Researcher: The target is a bacterial DUF4286 family protein, with this sequence: MSDLPEHMLIVTARVDPSVESEWNHWYDAVHLPEILDCPGFLDARRYVTAFDGQREYVTVYRLASPTALDGEIFNARRGWYQFAAHVTATVRAFTALKMETGS

The starting nanobody is: QVQLVESGGGLVQAGGSLRLSCAASGATSSIYIMTWFRQAPGKEREFVAAVFVSDGPTTYLPSVKGRFTISRDNAKNTVYLQMSSLKPEDTAVYYCGGIDAKSYGYRLRFKYWGQGTQVTVSS

In silico complex, binder last:
């Protein structure tokens, strides 16, 4: 029941169906936990949508600040490893849009 | 609230085998994934193998796939790592870890760790 993140990293991915189950098990058992163990990564959640047998996955990571992405540990752990040829992904960081207040 | 205890490490010659055990006690119903990691001197901790506790899927570090087998005995709350065809580069302290997680797509974090067991593979 956390508030929506002030800073976040959004990862979108499509994966070849032939490795999808193995990729999801690896992502949940290895990749997500190892990224969450990096300095500045506070929590995460994975999402999926499905249309006619085609799936798109999204991971949202809550960041302490955008500088979390500059860390050596994160940059050593990022990537798709044995699945790289089977995954098409985008990775982007976002910061909450600030509303102007009349002060 | 969960204690993990590794055992089964030792000295073995290259090509040999060892079986590591990780016994879990306490409030073990919260564990979603049981994991083996290893850490050699001067290196970062490295994932080795994991098993999903309820339905049993496994995943392995590619360099150990085919040589190592992770398995579990839910009645004993114990996870095993059978290591075969051991090589000097497998020398490390092996740690058992537990991931306390909610439903799929929620906060999967390493929460519980054992003290480690030394595996030394001589050439």

No binder here has been made or tested, so all structures and outcomes are predictions.

The first round is P57G in the binder's CDR2, where the proline rests against target H25. What happens?

Modeller: The design ranks better, and P57G is carried forward. Glycine only grazes target H25, but binder D55 now hydrogen-bonds to that histidine, and binder T59 settles against target H25 and W26. Removing the rigid ring probably lets these neighbours fit the target helix.

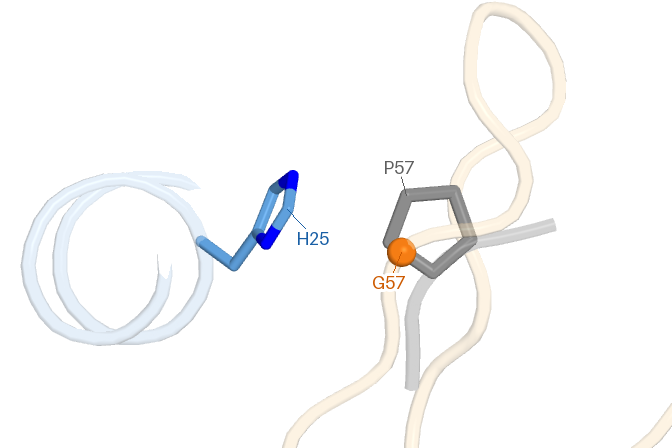
P57G beside target H25, with the old side chain in gray, the new residue in orange and the target in blue. Throughout, dashed lines are the polar contacts of just the one model drawn; the description keeps to bonds found in a majority of the models.

Researcher: What about Y32K, F52K and Y106S together? Binder Y32 brushes target D28, F52 lies across target H25, D28 and A29, and Y106 leans on target D43.

Modeller: That scores far below the best design so far, with no reliable pose. Trading the aromatic surface of binder F52 for a charged chain is a plausible cause, but the substitutions cannot be separated here.

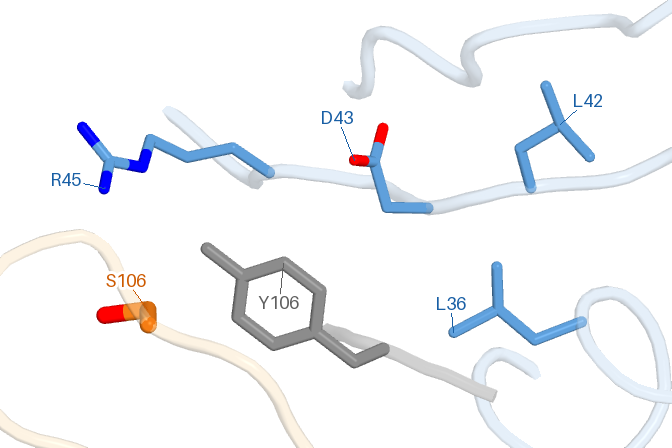
Y106S, laid onto the earlier pose, near target L36, L42, D43 and R45.

Researcher: Binder T59 sits against target H25 and W26. How does T59K fare?

Modeller: Computed binding drops sharply, and the binder cannot be placed with confidence. A long, charged lysine probably fits poorly where a compact threonine meets two target rings. T59 stays.

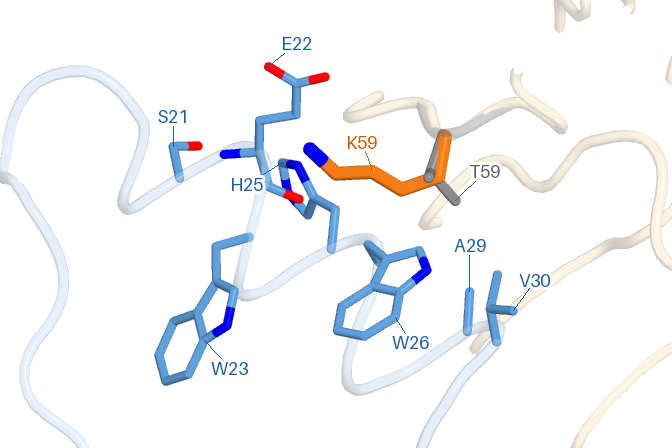
T59K, laid onto the earlier pose, among target residues including E22, H25, W26 and V30.

Researcher: And G57T, at the glycine that grazes target H25?

Modeller: It ranks far worse and gives no dependable pose. Threonine branches close to the backbone, so it may crowd the histidine or resist a loop shape that glycine allows.

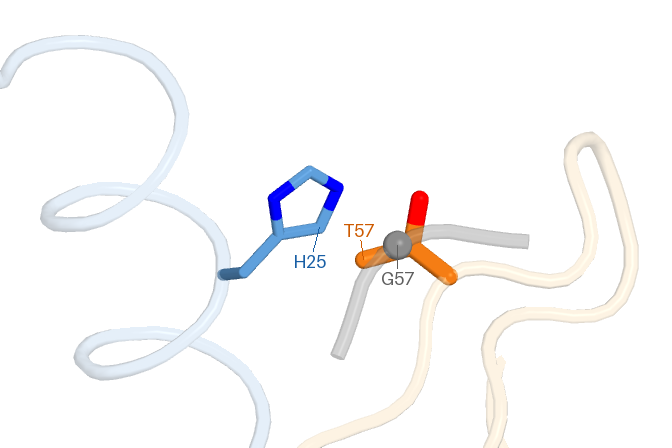
G57T next to target H25.

Researcher: What does Y106S do alone, replacing the CDR3 tyrosine that leans on target D43?

Modeller: The ranking is essentially unchanged, so it is not kept. Serine only skims target L32, A44, R45 and R46. Binder R107 gains a salt bridge to target D43 and binder L108 meets target D28, while binder Y104 loses its hydrogen bond and packing with D28. These shifts may cancel out. Y106S by itself therefore does not account for the earlier loss alongside Y32K and F52K.

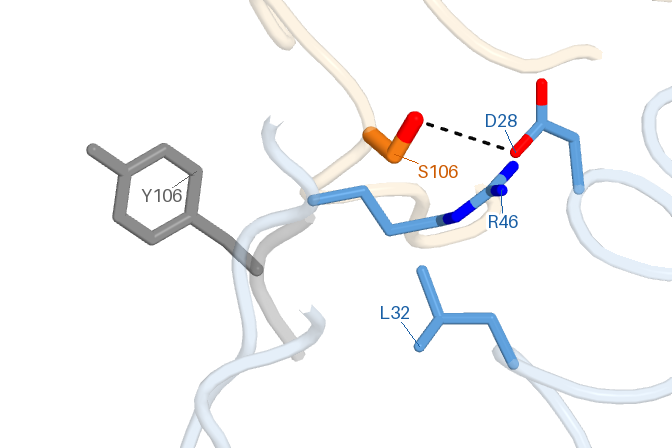
Y106S, with the old binder laid onto the new pose, near target D28, L32 and R46.

Researcher: This round combines Y32L, A50T and Y106F. Binder Y32 and A50 lightly touch target D28 and A29 respectively, and Y106 still rests on target D43. What is the result?

Modeller: A large predicted loss, with no trustworthy pose. The extra bulk at binder position 50 might crowd the helix, or either tyrosine might be missed, but no one substitution can be blamed.

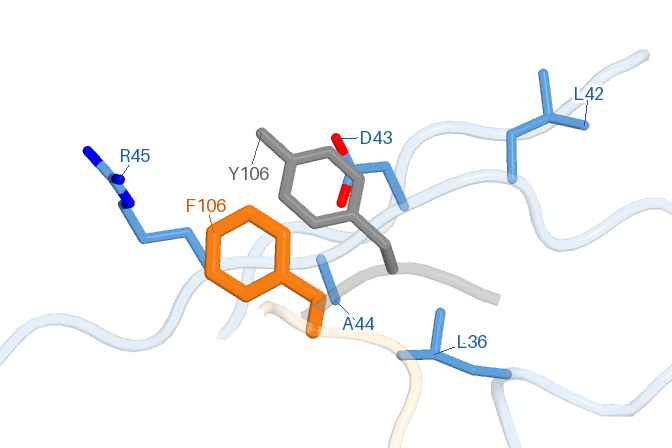
Y106F near target L36, L42, D43, A44 and R45.

Researcher: How about G57H, given the glycine's faint contact with target H25?

Modeller: It scores below the best design so far. The new histidine does pack against target H25, but the pose shifts. Binder E44 gains a salt bridge to target R77, while binder T59 leaves target H25 and W26, and binder K65 loses its salt bridge to target E22. Filling this space seems to displace more useful contacts, and glycine stays.

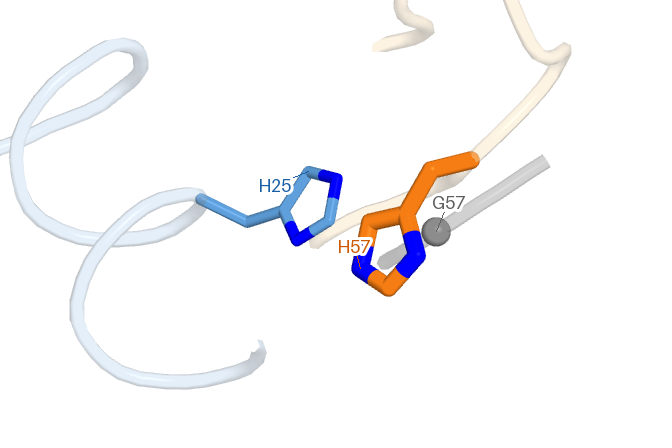
G57H alongside target H25.

Researcher: What if Y106T replaces the tyrosine lying against target D43?

Modeller: Computed binding goes up, and Y106T joins P57G in the best design so far. Threonine makes only light contact with target L36 and D43, so the contacts do not explain the gain. Since serine is neutral here, smaller size is not enough; threonine's branch may favor a useful loop shape.

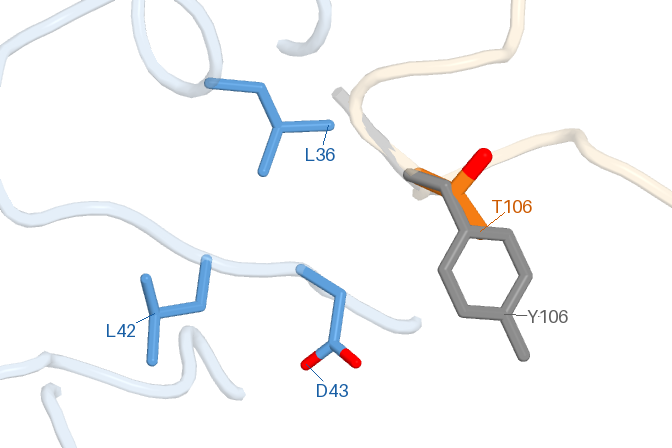
Y106T near target L36, L42 and D43.

Researcher: Now take Y32K, F52R and Y104F. In this design binder Y32 and Y104 both hydrogen-bond to target D28, Y104 also lies against target D28 and L32, and F52 covers target H25, D28 and A29. How does it rank?

Modeller: Far worse, and no convincing pose emerges. The set removes both tyrosine hydroxyls and the ring at binder position 52, any of which could matter. Adding positive charge near the acidic target D28 apparently does not compensate.

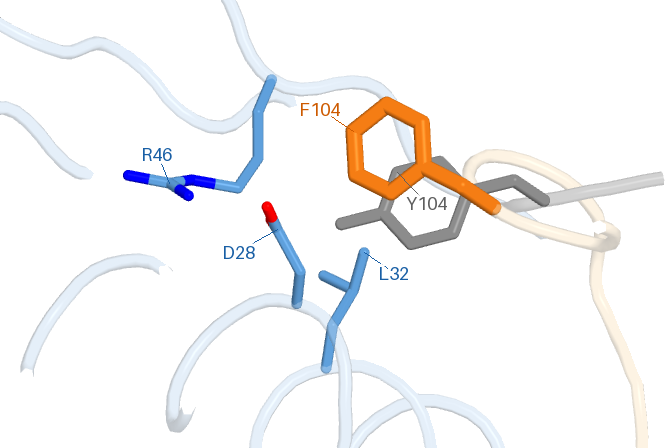
Y104F with target D28, L32 and R46.

Researcher: What about S29F, L108P and R109I? Binder S29 and L108 have no consistent target contact. R109 rests on target P33, hydrogen-bonds to its backbone and forms a salt bridge with target D37.

Modeller: This scores above the best design so far, and all three are carried forward. Binder I109 lies against target P33 and L36. Binder R107 takes over the salt bridge to target D37 and packs against L36, losing its hydrogen bond to the L36 backbone. Binder Y104 also loses a hydrogen bond to the target D28 side chain. Isoleucine plausibly suits the nonpolar patch while the nearby arginine satisfies the charge, though the proline or phenylalanine could contribute indirectly.

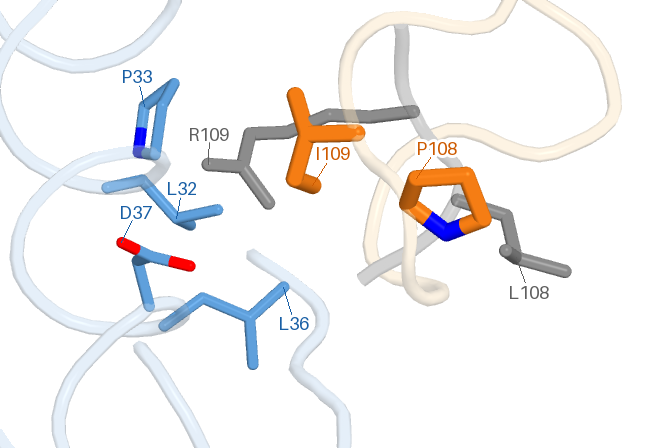
R109I and L108P beside target L32, P33, L36 and D37.

Researcher: Consider I33G, F52Y and D55W. Binder I33 contacts target D28 and A29, F52 spans those two and H25, and D55 hydrogen-bonds to target H25. What follows?

Modeller: Computed binding falls steeply, and the pose is uncertain. Glycine removes a packing side chain, while the other substitutions add bulk near target H25. Either a gap or crowding could spoil the fit.

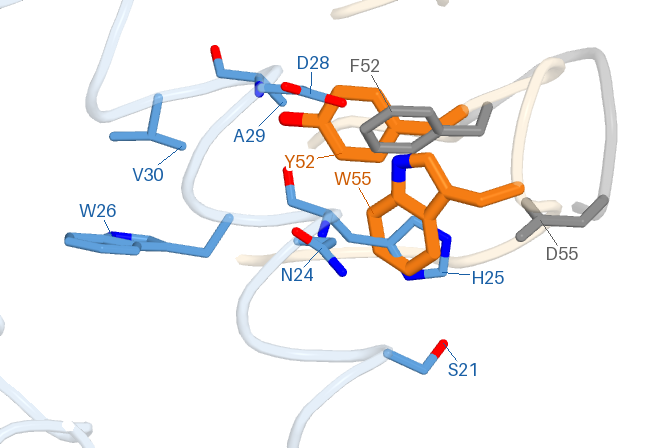
F52Y and D55W, laid onto the earlier pose, with target residues including H25, W26, D28 and A29.

Researcher: Binder Y104 hydrogen-bonds to the backbone of target D28 and packs against D28 and L32. What does Y104V do?

Modeller: It ranks worse. Valine hardly reaches target L32 and A44, and binder Y32 loses its hydrogen bond to target D28. Binder R107 trades packing on target L36 for a hydrogen bond to its backbone, and binder F110 gains contact with target P33. Valine is probably too short to do the tyrosine's job, and its side chain cannot hydrogen-bond.

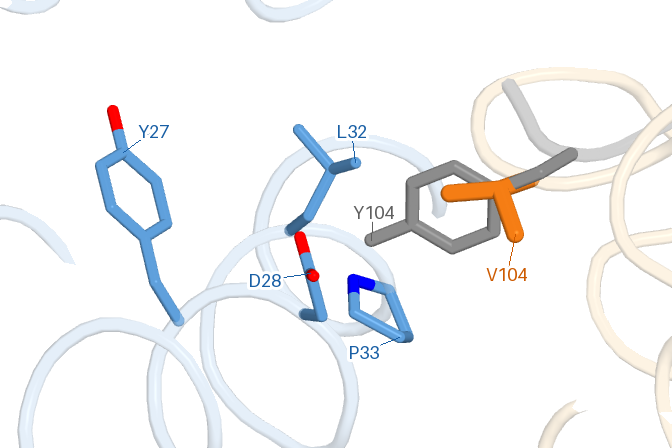
Y104V near target Y27, D28, L32 and P33.

Researcher: And F52V, Y104R and T106K? Binder F52 covers target H25, D28 and A29, Y104 engages target D28 and L32, and T106 skims target L36 and D43.

Modeller: The predicted loss is large, with no reliable placement of the binder. Two aromatic rings leave the helix face at once, which may be the cause, although the added positive charges could also contribute.

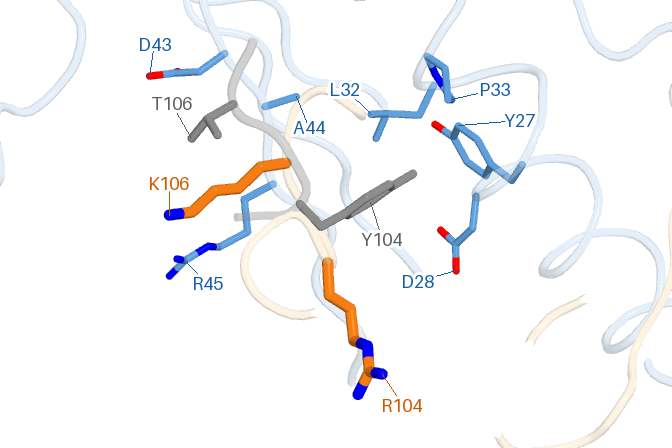
Y104R and T106K, laid onto the earlier pose, with target residues including D28, L32, D43 and R45.

Researcher: This round has S103T, T106G and I109R. Binder S103 makes no lasting target contact, T106 brushes target L36 and D43, and I109 sits on target P33 and L36. Where does it land?

Modeller: Far below the best design so far. Neither T103 nor R109 holds a steady contact, and G106 only grazes target L36 and L42 through A44. Binder Y104 regains a hydrogen bond to target D28, but binder R107 loses its packing on target L36 and its salt bridge to D37. This stretch of CDR3 seems to loosen, perhaps through glycine's flexibility, the missing isoleucine or both.

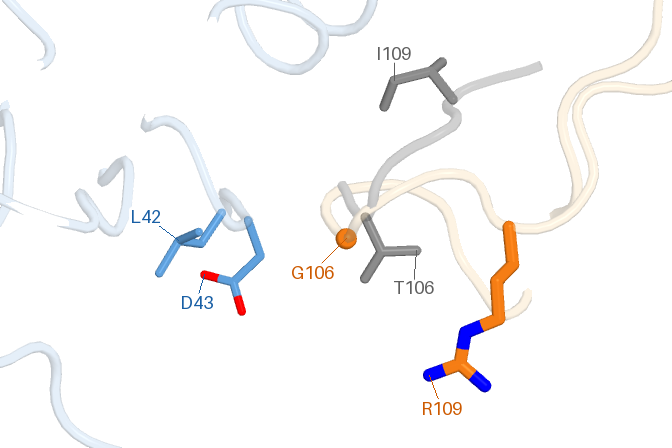
I109R and T106G, with the old binder laid onto the new pose, near target L42 and D43.

Researcher: What about F52Y, G57I and R107K? Binder F52 lies over target H25, D28 and A29, and G57 grazes H25. Binder R107 rests on target L36, pairs with D37 and hydrogen-bonds to the F41 backbone.

Modeller: The design ranks far worse, despite its new contacts. Y52 packs against target H25 and D28, hydrogen-bonding to D28 and the H25 backbone, and I57 also meets H25. K107 hydrogen-bonds to the backbone of target L36, C38 and F41 and lies against L36, D37 and L42. However, the salt bridge to target D37 is gone, as is the bond from binder D55 to target H25. Bulk at position 57 is a reasonable suspect, given G57T and G57H, but it is not isolated here.

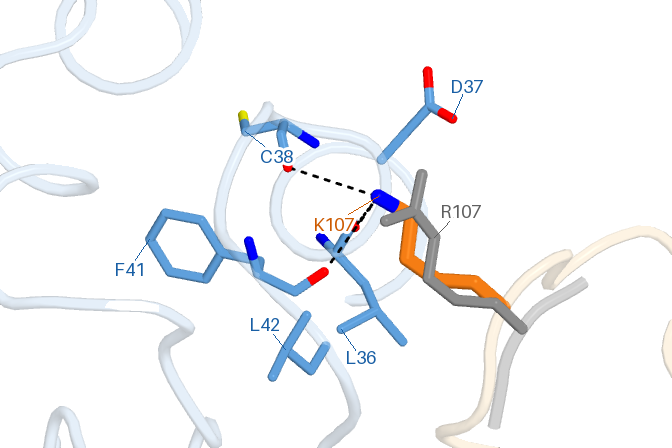
R107K among target L36, D37, C38, F41 and L42.

Researcher: Binder I33, in CDR1, presses against target D28 and A29. How does I33P do?

Modeller: Computed binding goes down a long way, leaving no credible pose. Proline has less reach, restricts the backbone and removes its amide hydrogen, so it may disturb both the packing and the loop.

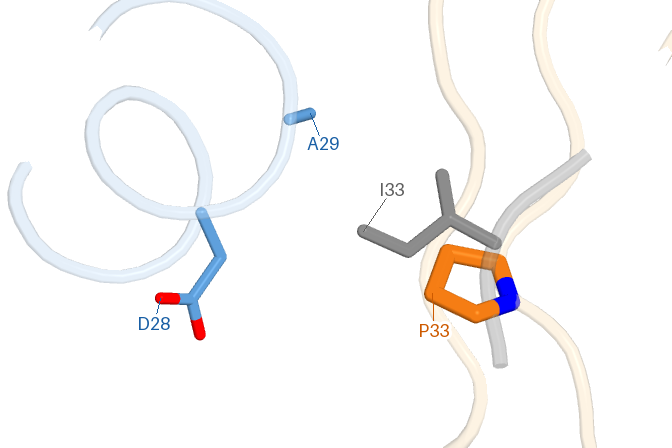
I33P, laid onto the earlier pose, beside target D28 and A29.

Researcher: And I109V, where the isoleucine covers target P33 and L36?

Modeller: That brings a large predicted loss. Valine keeps no stable target contact. Binder P108 moves against target L32 and L36, while binder Y32 and Y104 lose their hydrogen bonds to target D28, and Y104 leaves L32. Isoleucine's one extra carbon may provide the reach that seats the whole loop.

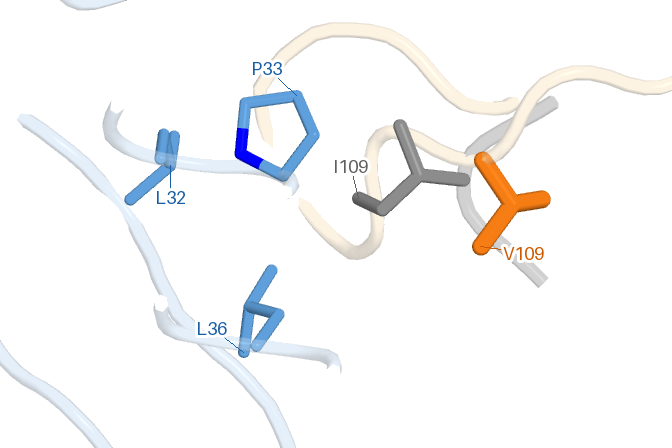
I109V near target L32, P33 and L36.

Researcher: What happens with Y104N, at the tyrosine that bonds to the target D28 backbone and lies against D28 and L32?

Modeller: It scores far below the best design so far. Asparagine merely brushes target A44 and R45, and binder R107 loses its packing on target L36 and its salt bridge to D37. With both a short polar residue and a short nonpolar one losing here, the position appears to need the tyrosine's reach and broad ring.

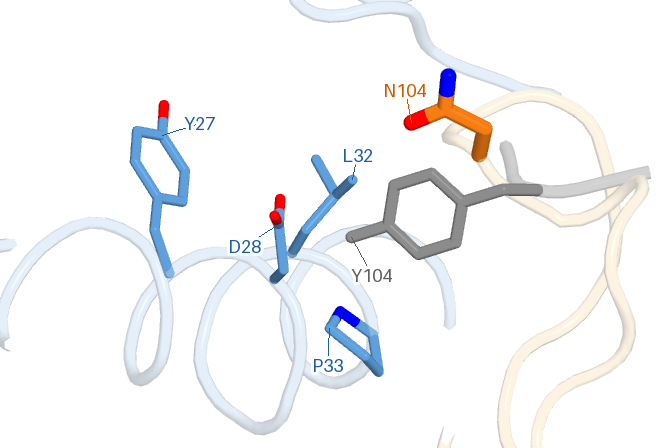
Y104N with target Y27, D28, L32 and P33.

Researcher: How do T106R, I109R and F110Y fare? Binder T106 lightly touches target L36 and D43, I109 rests on target P33 and L36, and F110 skims target A29 and P33.

Modeller: Together they rank worse. R106 forms a salt bridge with target D43 and a backbone hydrogen bond with A44. R109 pairs with target D37 and both packs and hydrogen-bonds at L36, while Y110 bonds to the target A29 backbone and meets P33. Binder R107 and P108 also gain packing. But binder Y32 loses its bond to target D28, and binder Y104 leaves target L32 and switches from the D28 backbone to its side chain. The new polar contacts may not repay the cost of shedding water and disturbing those tyrosines.

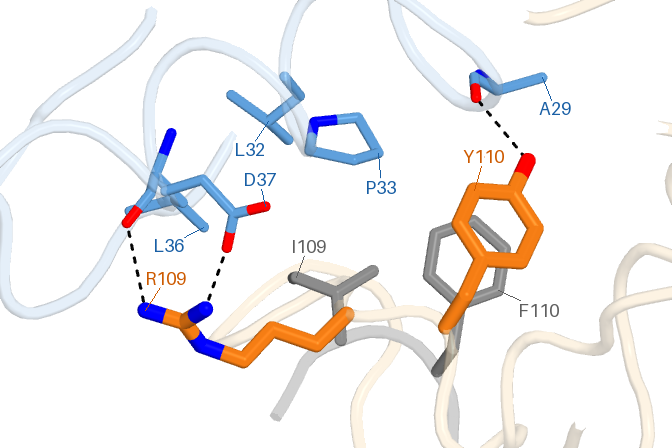
I109R and F110Y beside target A29, L32, P33, L36 and D37.

Researcher: Which design is best overall?

Modeller: The one from round ten, carrying S29F, P57G, Y106T, L108P and R109I. It ranks far better than the start, and its predicted interface is confident. Its sequence is: QVQLVESGGGLVQAGGSLRLSCAASGATFSIYIMTWFRQAPGKEREFVAAVFVSDGGTTYLPSVKGRFTISRDNAKNTVYLQMSSLKPEDTAVYYCGGIDAKSYGTRPIFKYWGQGTQVTVSS

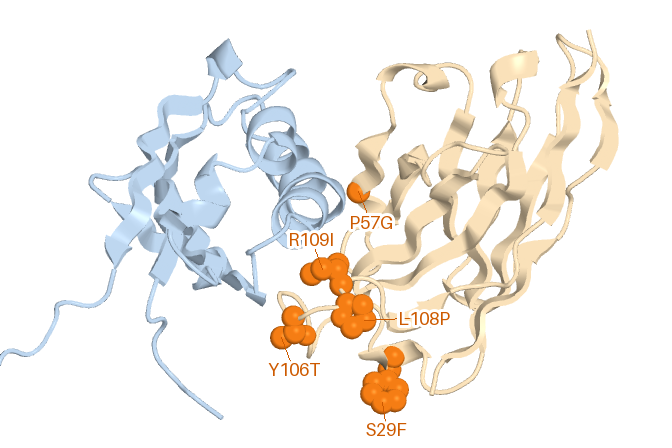
The whole final complex, with the target in pale blue, the binder in pale orange and side chains that differ from the start as orange spheres.

Researcher: What does this target want from a binder?

Modeller: The predictions favor close nonpolar packing along the target's helical stretch from H25 to D37, supported by well-placed polar contacts. At one end, the binder's aromatic F52 and aliphatic I33 cover target D28 and A29, with F52 also reaching H25. Framework F47 meets target V30, compact T59 meets target W26, and binder D55 and Y32 hydrogen-bond to target H25 and D28 respectively. Glycine is preferred at binder position 57, probably because it lets its neighbours settle.

In CDR3, they favor tyrosine at 104 against target D28 and L32, threonine at 106, and isoleucine at 109 over target P33 and L36. Binder R107 supplies the charge for target D37 and bonds to the F41 backbone, while binder G105 pairs backbone to backbone with target A44.

Single substitutions argue against larger residues at binder position 57, lysine at 59, proline at 33 and shorter side chains at 104 or 109. Every design that replaces binder F52 also ranks far worse, though always with other substitutions present. Extra hydrogen bonds and salt bridges bring no assured predicted gain when existing contacts along the helix are lost in exchange.